Client: A tyrosine sits on one of the target's helices, between a glutamate and an arginine. The target is a LysR substrate binding domain-containing protein from Lachnospiraceae, possibly just one domain of it, and the binder is a nanobody.

Target: MEYKEYKYVLKIAELGNLTKAAEELYISQPSLSHYIARVEEELGAKIFNRSTNPISLTPAGEKYYETARMILNLDKKMKKEVSEITENKSGVITLGLSHARASYILPYIMPEFHKKYPGIDIRTNEQKSSLVVLSI

Starting nanobody: EVQLVESGGGLVQPGGSLRLSCTASGMIFKITRMGWYRQAPGNQRELAATIMINGAKNYADSVKGRFTISRDKNTVYLQMNSLKPEDTAVYYCHLELTNDDDIYEDYWGQGTQVTVSS

Predicted starting complex, target first:
């Protein structure tokens, strides 16, 4: 699954309408529909119930929605903190994630993050954690 | 600061009805959805019902047809009909919003006890 597909699912869920979501995402509705169909095929389950108006989430869609929010939040937090670190060229970001959640979230983020920011170390902490940014 | 105030819980006989309400107050940038989650002793918190800002509703299979979620601005309601002993739980109001950095935030009420017992 690609990172942009999480954004697509969230936008469709919030707007309840494929055409409006495609407009806000600056892509064609056929393209958006194709991405969603591919995600549902890879997942092995429908994310949306298209027979309702507005479009609603299926039970599997609720799980996907919740995971997608966490991934996008984490990506935004990491990007914000990296922008603060890049003036210093290296550092450590500690994420407050349970071990179980880290195991299914990080594989979607870490390869691209590590390629872009090889000098930044990502660590996880299951307890309520403060953000720890070590000086370079 | 966002706060959630829940009301409407209590003790009811099987087959009875309760109506929960929850009002969100404080600095609320953009609501994306509201909902009700429940937790019985020894179980994990589970979704009972949600309503998206666009009006789309979703229900757990165990409550579908018996519970009705609705929203009026910053207030969400859960009408619970045909209550069963299995519905006994603490019910938590949930607010999902995005802040001005487009980060999703979750806020939870303190919980209200619903007890269905003869």
């Amino acid at each position: 699954m690609e990172y942009k597909e999480y954004k697509y699912v969230l936008k469709i869920a919030e707007l309840g309408n494929l055409t409006k979501a495609a407009e806000e995402l600056y892509i064609s509705q056929p393209s958006l529909s194709h991405y969603i169909a591919r995600v549902e095929e890879e997942l092995g389950a429908k994310i949306f119930n298209r027979s309702t108006n507005p479009i609603s989430l299926t039970p599997a869609g609720e799980k996907y929605y919740e995971t997608a929010r966490m991934i996008l939040n984490l990506d935004k937090k990491m990007k914000k903190e990296v922008s603060e670190i890049t003036e210093n060229k290296s550092g450590v970001i500690t994420l407050g994630l349970s071990h179980a959640r880290a195991s299914y979230i990080l594989p979607y983020i870490m390869p691209e993050f590590h390629k872009k920011y090889p000098g930044i170390d990502i660590r996880t902490n299951e307890q309520k954690s403060s953000l720890v940014v070590l000086s370079i | 600061e966002v706060q959630l105030v829940e009301s409407g819980g209590g003790l009811v006989q099987p087959g009875g009805s309760l109506r929960l309400s929850c009002t969100a107050s404080g600095m609320i940038f953009k609501i994306t959805r509201m909902g009700w989650y429940r937790q019985a002793p020894g179980n994990q918190r589970e979704l009972a019902a949600t309503i998206m800002i666009n009006g789309a509703k979703n229900y757990a299979d165990s409550v579908k047809g018996r519970f009705t979620i609705s929203r009026d601005k910053n207030t969400v309601y859960l009408q619970m009909n045909s209550l069963k002993p299995e519905d006994t739980a603490v019910y938590y109001c949930h607010l999902e919003l995005t802040n001005d950095d487009d980060i999703y935030e979750d806020y939870w009420g303190q919980g209200t006890q619903v007890t269905v017992s003869s």

How do they meet?

Consultant: Every structure and binding outcome here is computed, not measured. Numbering runs sequentially along each chain, without an antibody scheme. That tyrosine is Y65, flanked by E62 and R69. The nanobody's CDR1 and CDR2 loops approach E62, CDR2 also covers the target's A13 to L15 and P54, and CDR3 runs along R69, N73 and K76. Each mutant is made from the template, the best design so far, and compared with it.

Client: Does T32N with E96M bring about stronger binding than the starting template's?

Consultant: No, predicted binding weakens. In CDR3, E96 hydrogen-bonds to the target's Y65 and forms a salt bridge with R69. Methionine touches both but makes neither bond, a likely cost. Position 32 in CDR1 merely shifts from grazing Y65 to grazing the target's E14.

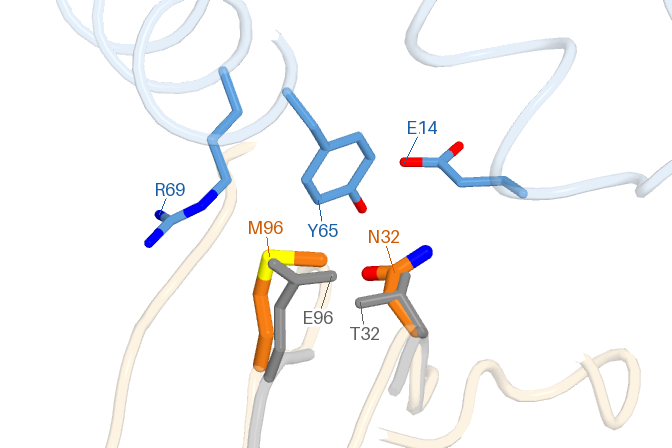
E96M and T32N near E14, Y65 and R69, with old side chains gray, new ones orange and target residues blue. These views use one predicted model apiece and draw its polar contacts as dashes; the discussion ignores those that don't recur across predictions.

Client: Tell me if A56V compromises binding.

Consultant: Yes, modelled binding is compromised. A56 in CDR2 rests against the target's P54 and S56, whereas valine keeps only P54. The nanobody's N54 also loses contact with P54 and its hydrogen bond to the target's A13 backbone, suggesting that the branched side chain nudges the loop.

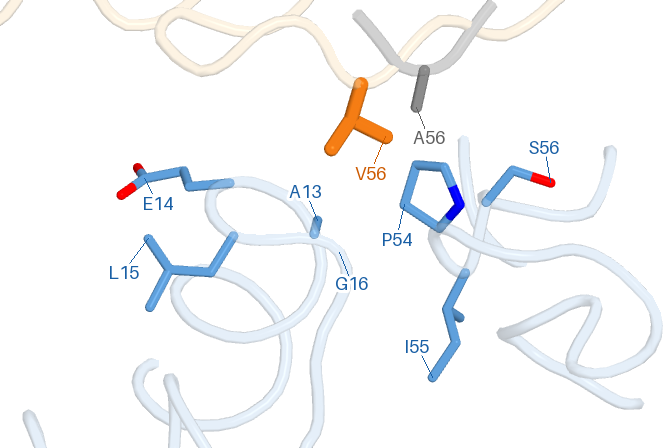
A56V beside target residues A13 to G16 and P54 to S56.

Client: How is the thermodynamic favourability of binding affected by T32S, R33Q and D102H?

Consultant: It is predicted to fall sharply, and the mutant cannot be placed reliably. In the template, R33 in CDR1 pairs with the target's E62 and leans on Y65, T32 grazes Y65, and D102 in CDR3 touches K76. Losing arginine's charge is a plausible cause, but the substitutions cannot be separated.

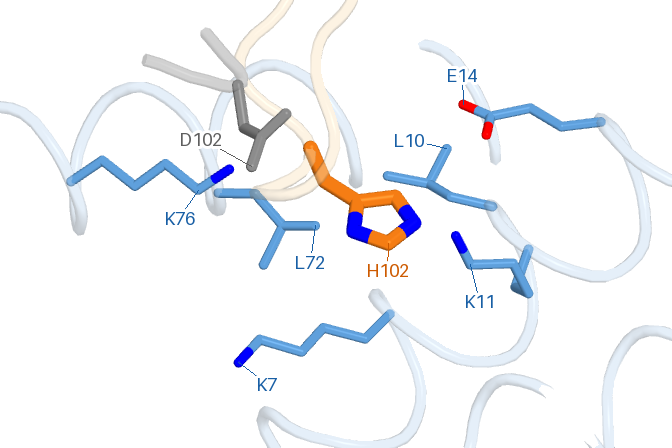
D102H, overlaid on the template's pose, near target residues including L72 and K76.

Client: Does combining E96I, D102E and I103H strengthen binding?

Consultant: No, computed binding weakens. I96 still touches the target's R69, but loses the salt bridge and the hydrogen bond to Y65. Further along CDR3, E102 trades contact with the target's K76 for a salt bridge with K7, while H103 lies against K76 as isoleucine does. The bonds lost at 96 may matter, though nothing isolates them here.

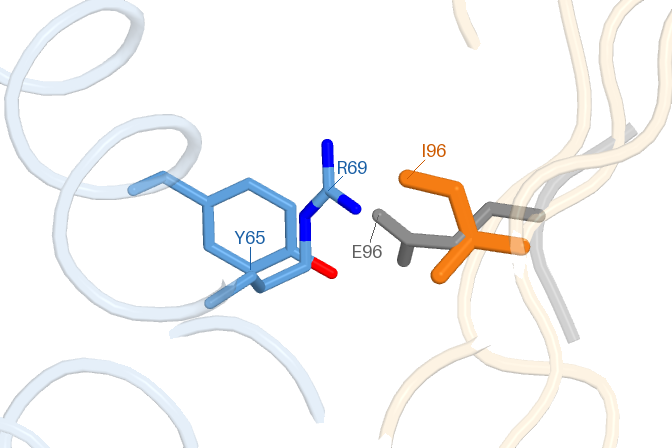
E96I with the target's Y65 and R69.

Client: Tell me if R33P compromises binding.

Consultant: Yes, severely in the prediction, which finds no dependable binding arrangement. Proline cannot replace arginine's salt bridge to the target's E62 or its contact with Y65, and may distort the backbone too. Both mutants lacking R33 fare badly, which suggests an anchoring role.

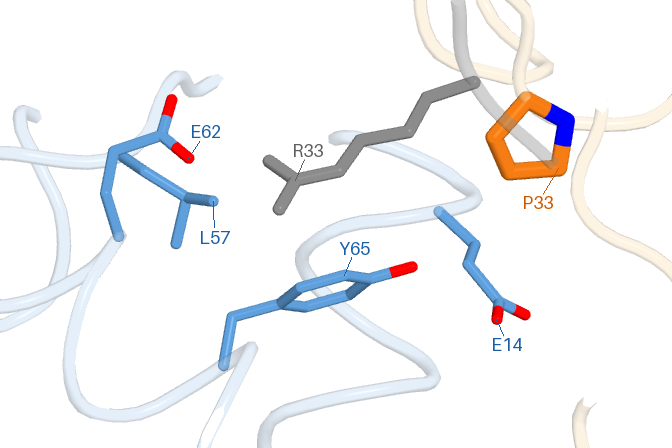
R33P among the target's E14, L57, E62 and Y65.

Client: What does M52W do to the favourability of binding?

Consultant: It goes up in the prediction, and this mutant becomes the template. M52 in CDR2 touches the target's A13 and E14. Tryptophan keeps both and also reaches L57 and Y65, so its broad ring probably fills a largely nonpolar patch that methionine only partly covers.

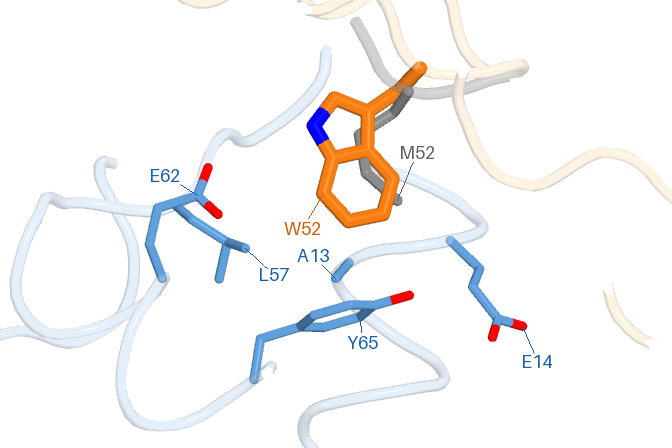
M52W among the target's A13, E14, L57, E62 and Y65.

Client: Does adding T32I and I103Y bring stronger binding?

Consultant: Yes, stronger binding is predicted, and both carry forward. Each keeps the partners it has in the W52 template: position 32 meets the target's E14, and 103 meets N73 and K76. Larger side chains may cover these better, and the nanobody's D101 gains a salt bridge with the target's K11. Other contacts are lost, however, so neither substitution clearly earns the credit.

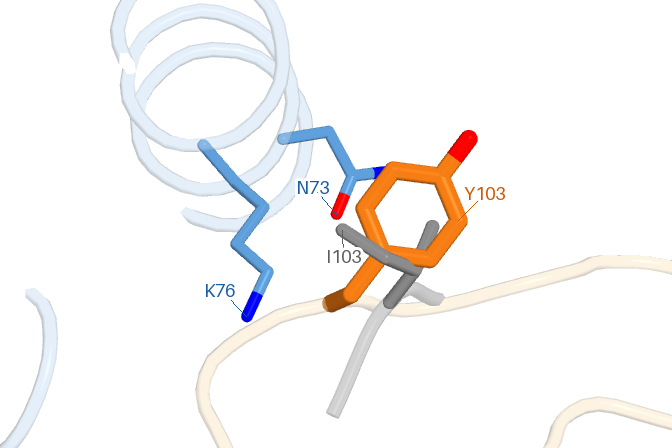
I103Y beside the target's N73 and K76.

Client: Tell me if T98I, D100S and D102G compromise binding.

Consultant: They don't; they strengthen predicted binding, and all join the template. The contacts offer little explanation. Positions 98 and 100 have no lasting target contact before or after, and G102 gives up aspartate's salt bridge with the target's K76. Y103 does gain the target's K77, perhaps because CDR3 settles differently.

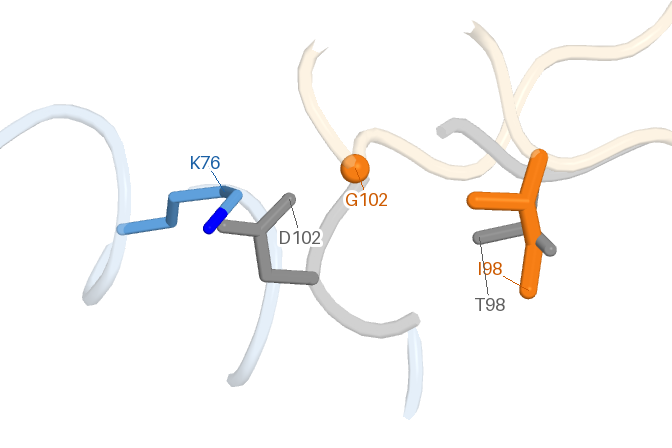
D102G and T98I with the target's K76, the earlier binder overlaid on the new pose.

Client: How do K30N and I32Y affect the favourability of binding?

Consultant: It drops steeply in the model. K30 in CDR1 forms a salt bridge with the target's E14, despite sitting near the like-charged K11, and asparagine makes no stable contact. Y32 adds a hydrogen bond to E14 and contact with Y65, yet the pair loses out. The missing charge or the extra bulk could be responsible.

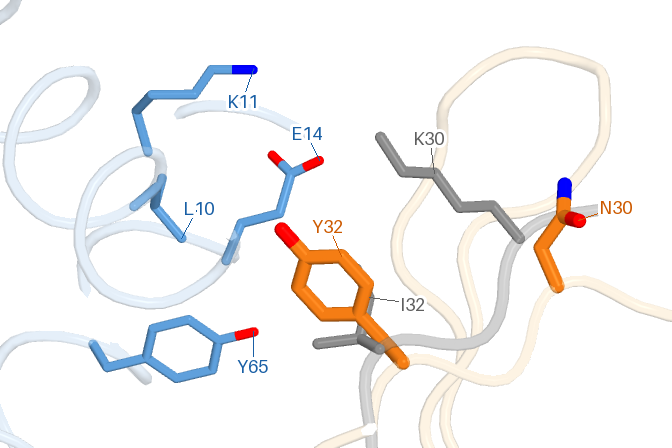
I32Y and K30N near the target's L10, K11, E14 and Y65.

Client: Does E105P give stronger binding than the template's?

Consultant: No, binding is expected to weaken. E105 in CDR3 only brushes the target's R69. With proline, the backbone at 104 and 105 hydrogen-bonds to R69, but the nanobody's E96 loses its salt bridge there, apparently a poor exchange.

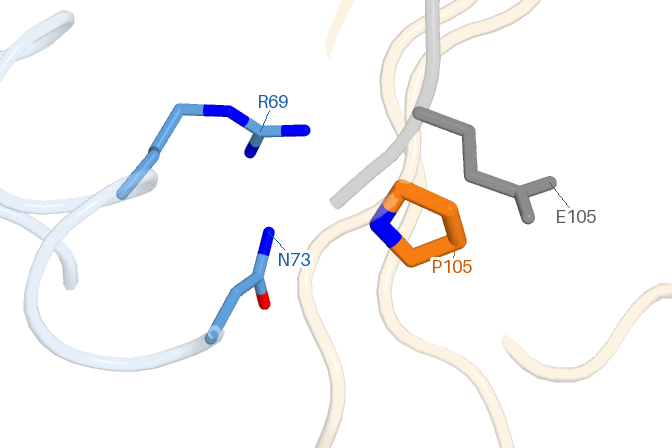
E105P beside the target's R69 and N73.

Client: Tell me if E96L compromises binding.

Consultant: Yes, predicted binding suffers. Leucine stays against the target's Y65 and R69 without glutamate's hydrogen bond or salt bridge, and the nanobody's K30 loses its pairing with E14. This substitution isolates position 96 and suggests that nonpolar contact cannot replace the carboxylate.

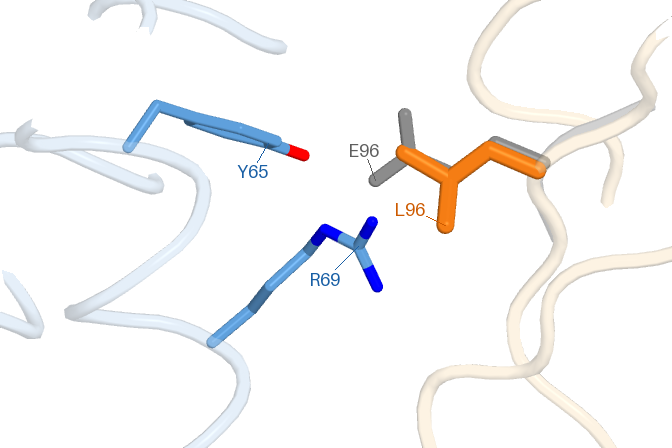
E96L with the target's Y65 and R69.

Client: How is the favourability of binding affected by I32F with D106E?

Consultant: It goes down in the prediction. F32 touches the target's E14 just as isoleucine does. In CDR3, D106 forms a salt bridge with the target's R69, which the longer glutamate scarcely contacts. Reach may matter as well as charge, although the ring at 32 could share the blame.

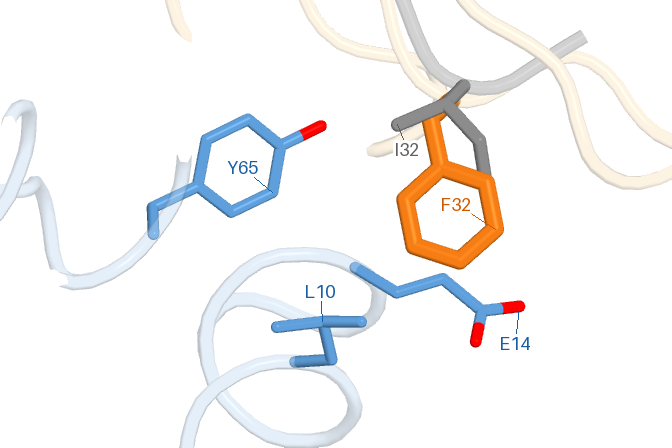
I32F near the target's L10, E14 and Y65.

Client: Does D101I with G102D bring about stronger binding?

Consultant: No, modelled binding weakens. D102 restores the salt bridge to the target's K76, which glycine only skims, and adds a backbone hydrogen bond. I101 loses aspartate's faint contact with K76. The contacts don't explain the decline; the loop may prefer flexible glycine, or a polar residue at 101.

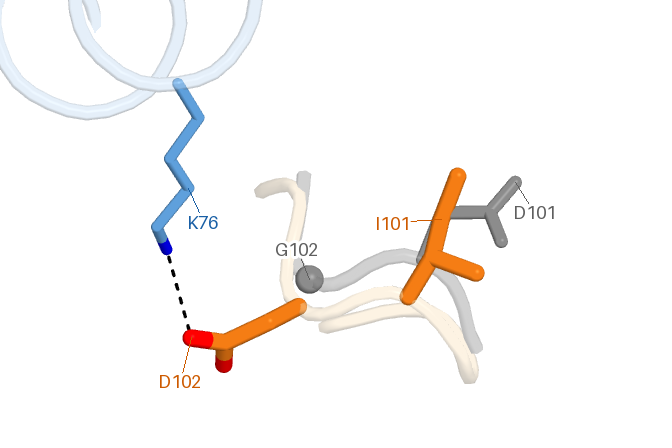
G102D and D101I near the target's K76.

Client: Tell me if W52F with E96A compromises binding.

Consultant: Yes, predicted binding is badly compromised. F52 keeps tryptophan's target partners, A13, L57 and Y65, and adds E14, albeit with a smaller ring. A96 loses Y65 and hardly reaches R69. That fits the other replacements of E96, but phenylalanine may contribute too.

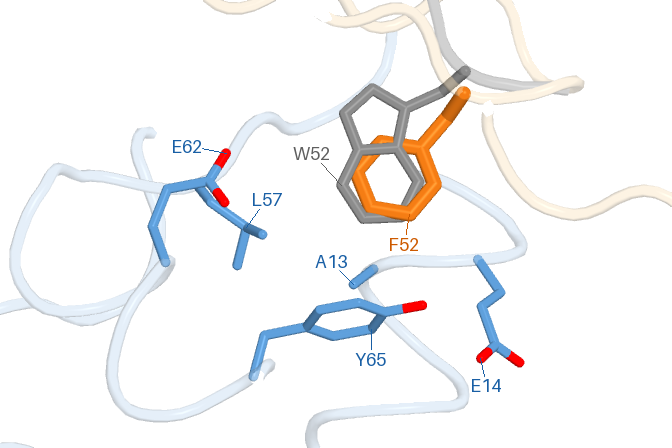
W52F among the target's A13, E14, L57, E62 and Y65.

Client: How does Y104L affect the thermodynamic favourability of binding?

Consultant: It is computed to fall a long way. Y104 in CDR3 spans the target's L10 and R69, and its backbone hydrogen-bonds to N73. Leucine keeps that bond and the R69 contact but misses L10, so the ring's reach across both helices seems important.

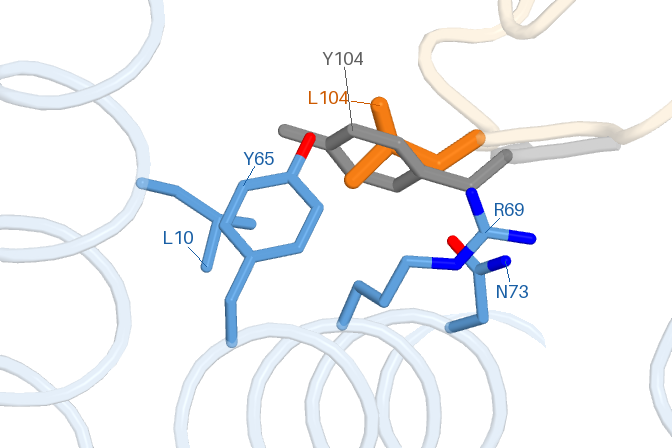
Y104L among the target's L10, Y65, R69 and N73.

Client: Which design comes out best?

Consultant: The template carrying T32I, M52W, T98I, D100S, D102G and I103Y. It is predicted to bind far better than the start, with a confidently modelled interface.

Its sequence is: EVQLVESGGGLVQPGGSLRLSCTASGMIFKIIRMGWYRQAPGNQRELAATIWINGAKNYADSVKGRFTISRDKNTVYLQMNSLKPEDTAVYYCHLELINSDGYYEDYWGQGTQVTVSS

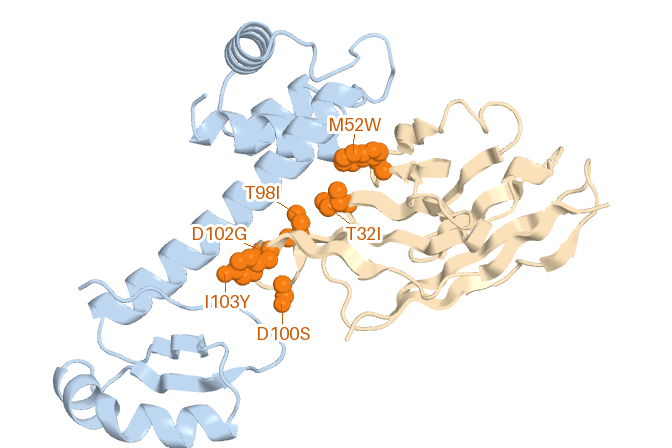
The final complex, with the target pale blue, the binder pale orange and side chains that differ from the start as orange spheres.

Client: What does this target want from a binder?

Consultant: The predictions favor aromatic cover framed by matched charges. On the nanobody, that means tryptophan at 52 over the target's A13, L57 and Y65, and tyrosine at 104 across L10 and R69. It also means R33 facing the target's E62, E96 bonding to Y65 and R69, and small A56 beside N54, which holds the target's backbone at A13 and E14.

Support is less direct for K30, I32, G102, Y103 and D106, since these change only in combinations. The predictions argue against nonpolar residues at 96, proline at 33 or 105, valine at 56 and leucine at 104, and tentatively against aromatic rings at 32. An added hydrogen bond or salt bridge does not by itself promise better predicted binding, especially when an existing charge pair is lost.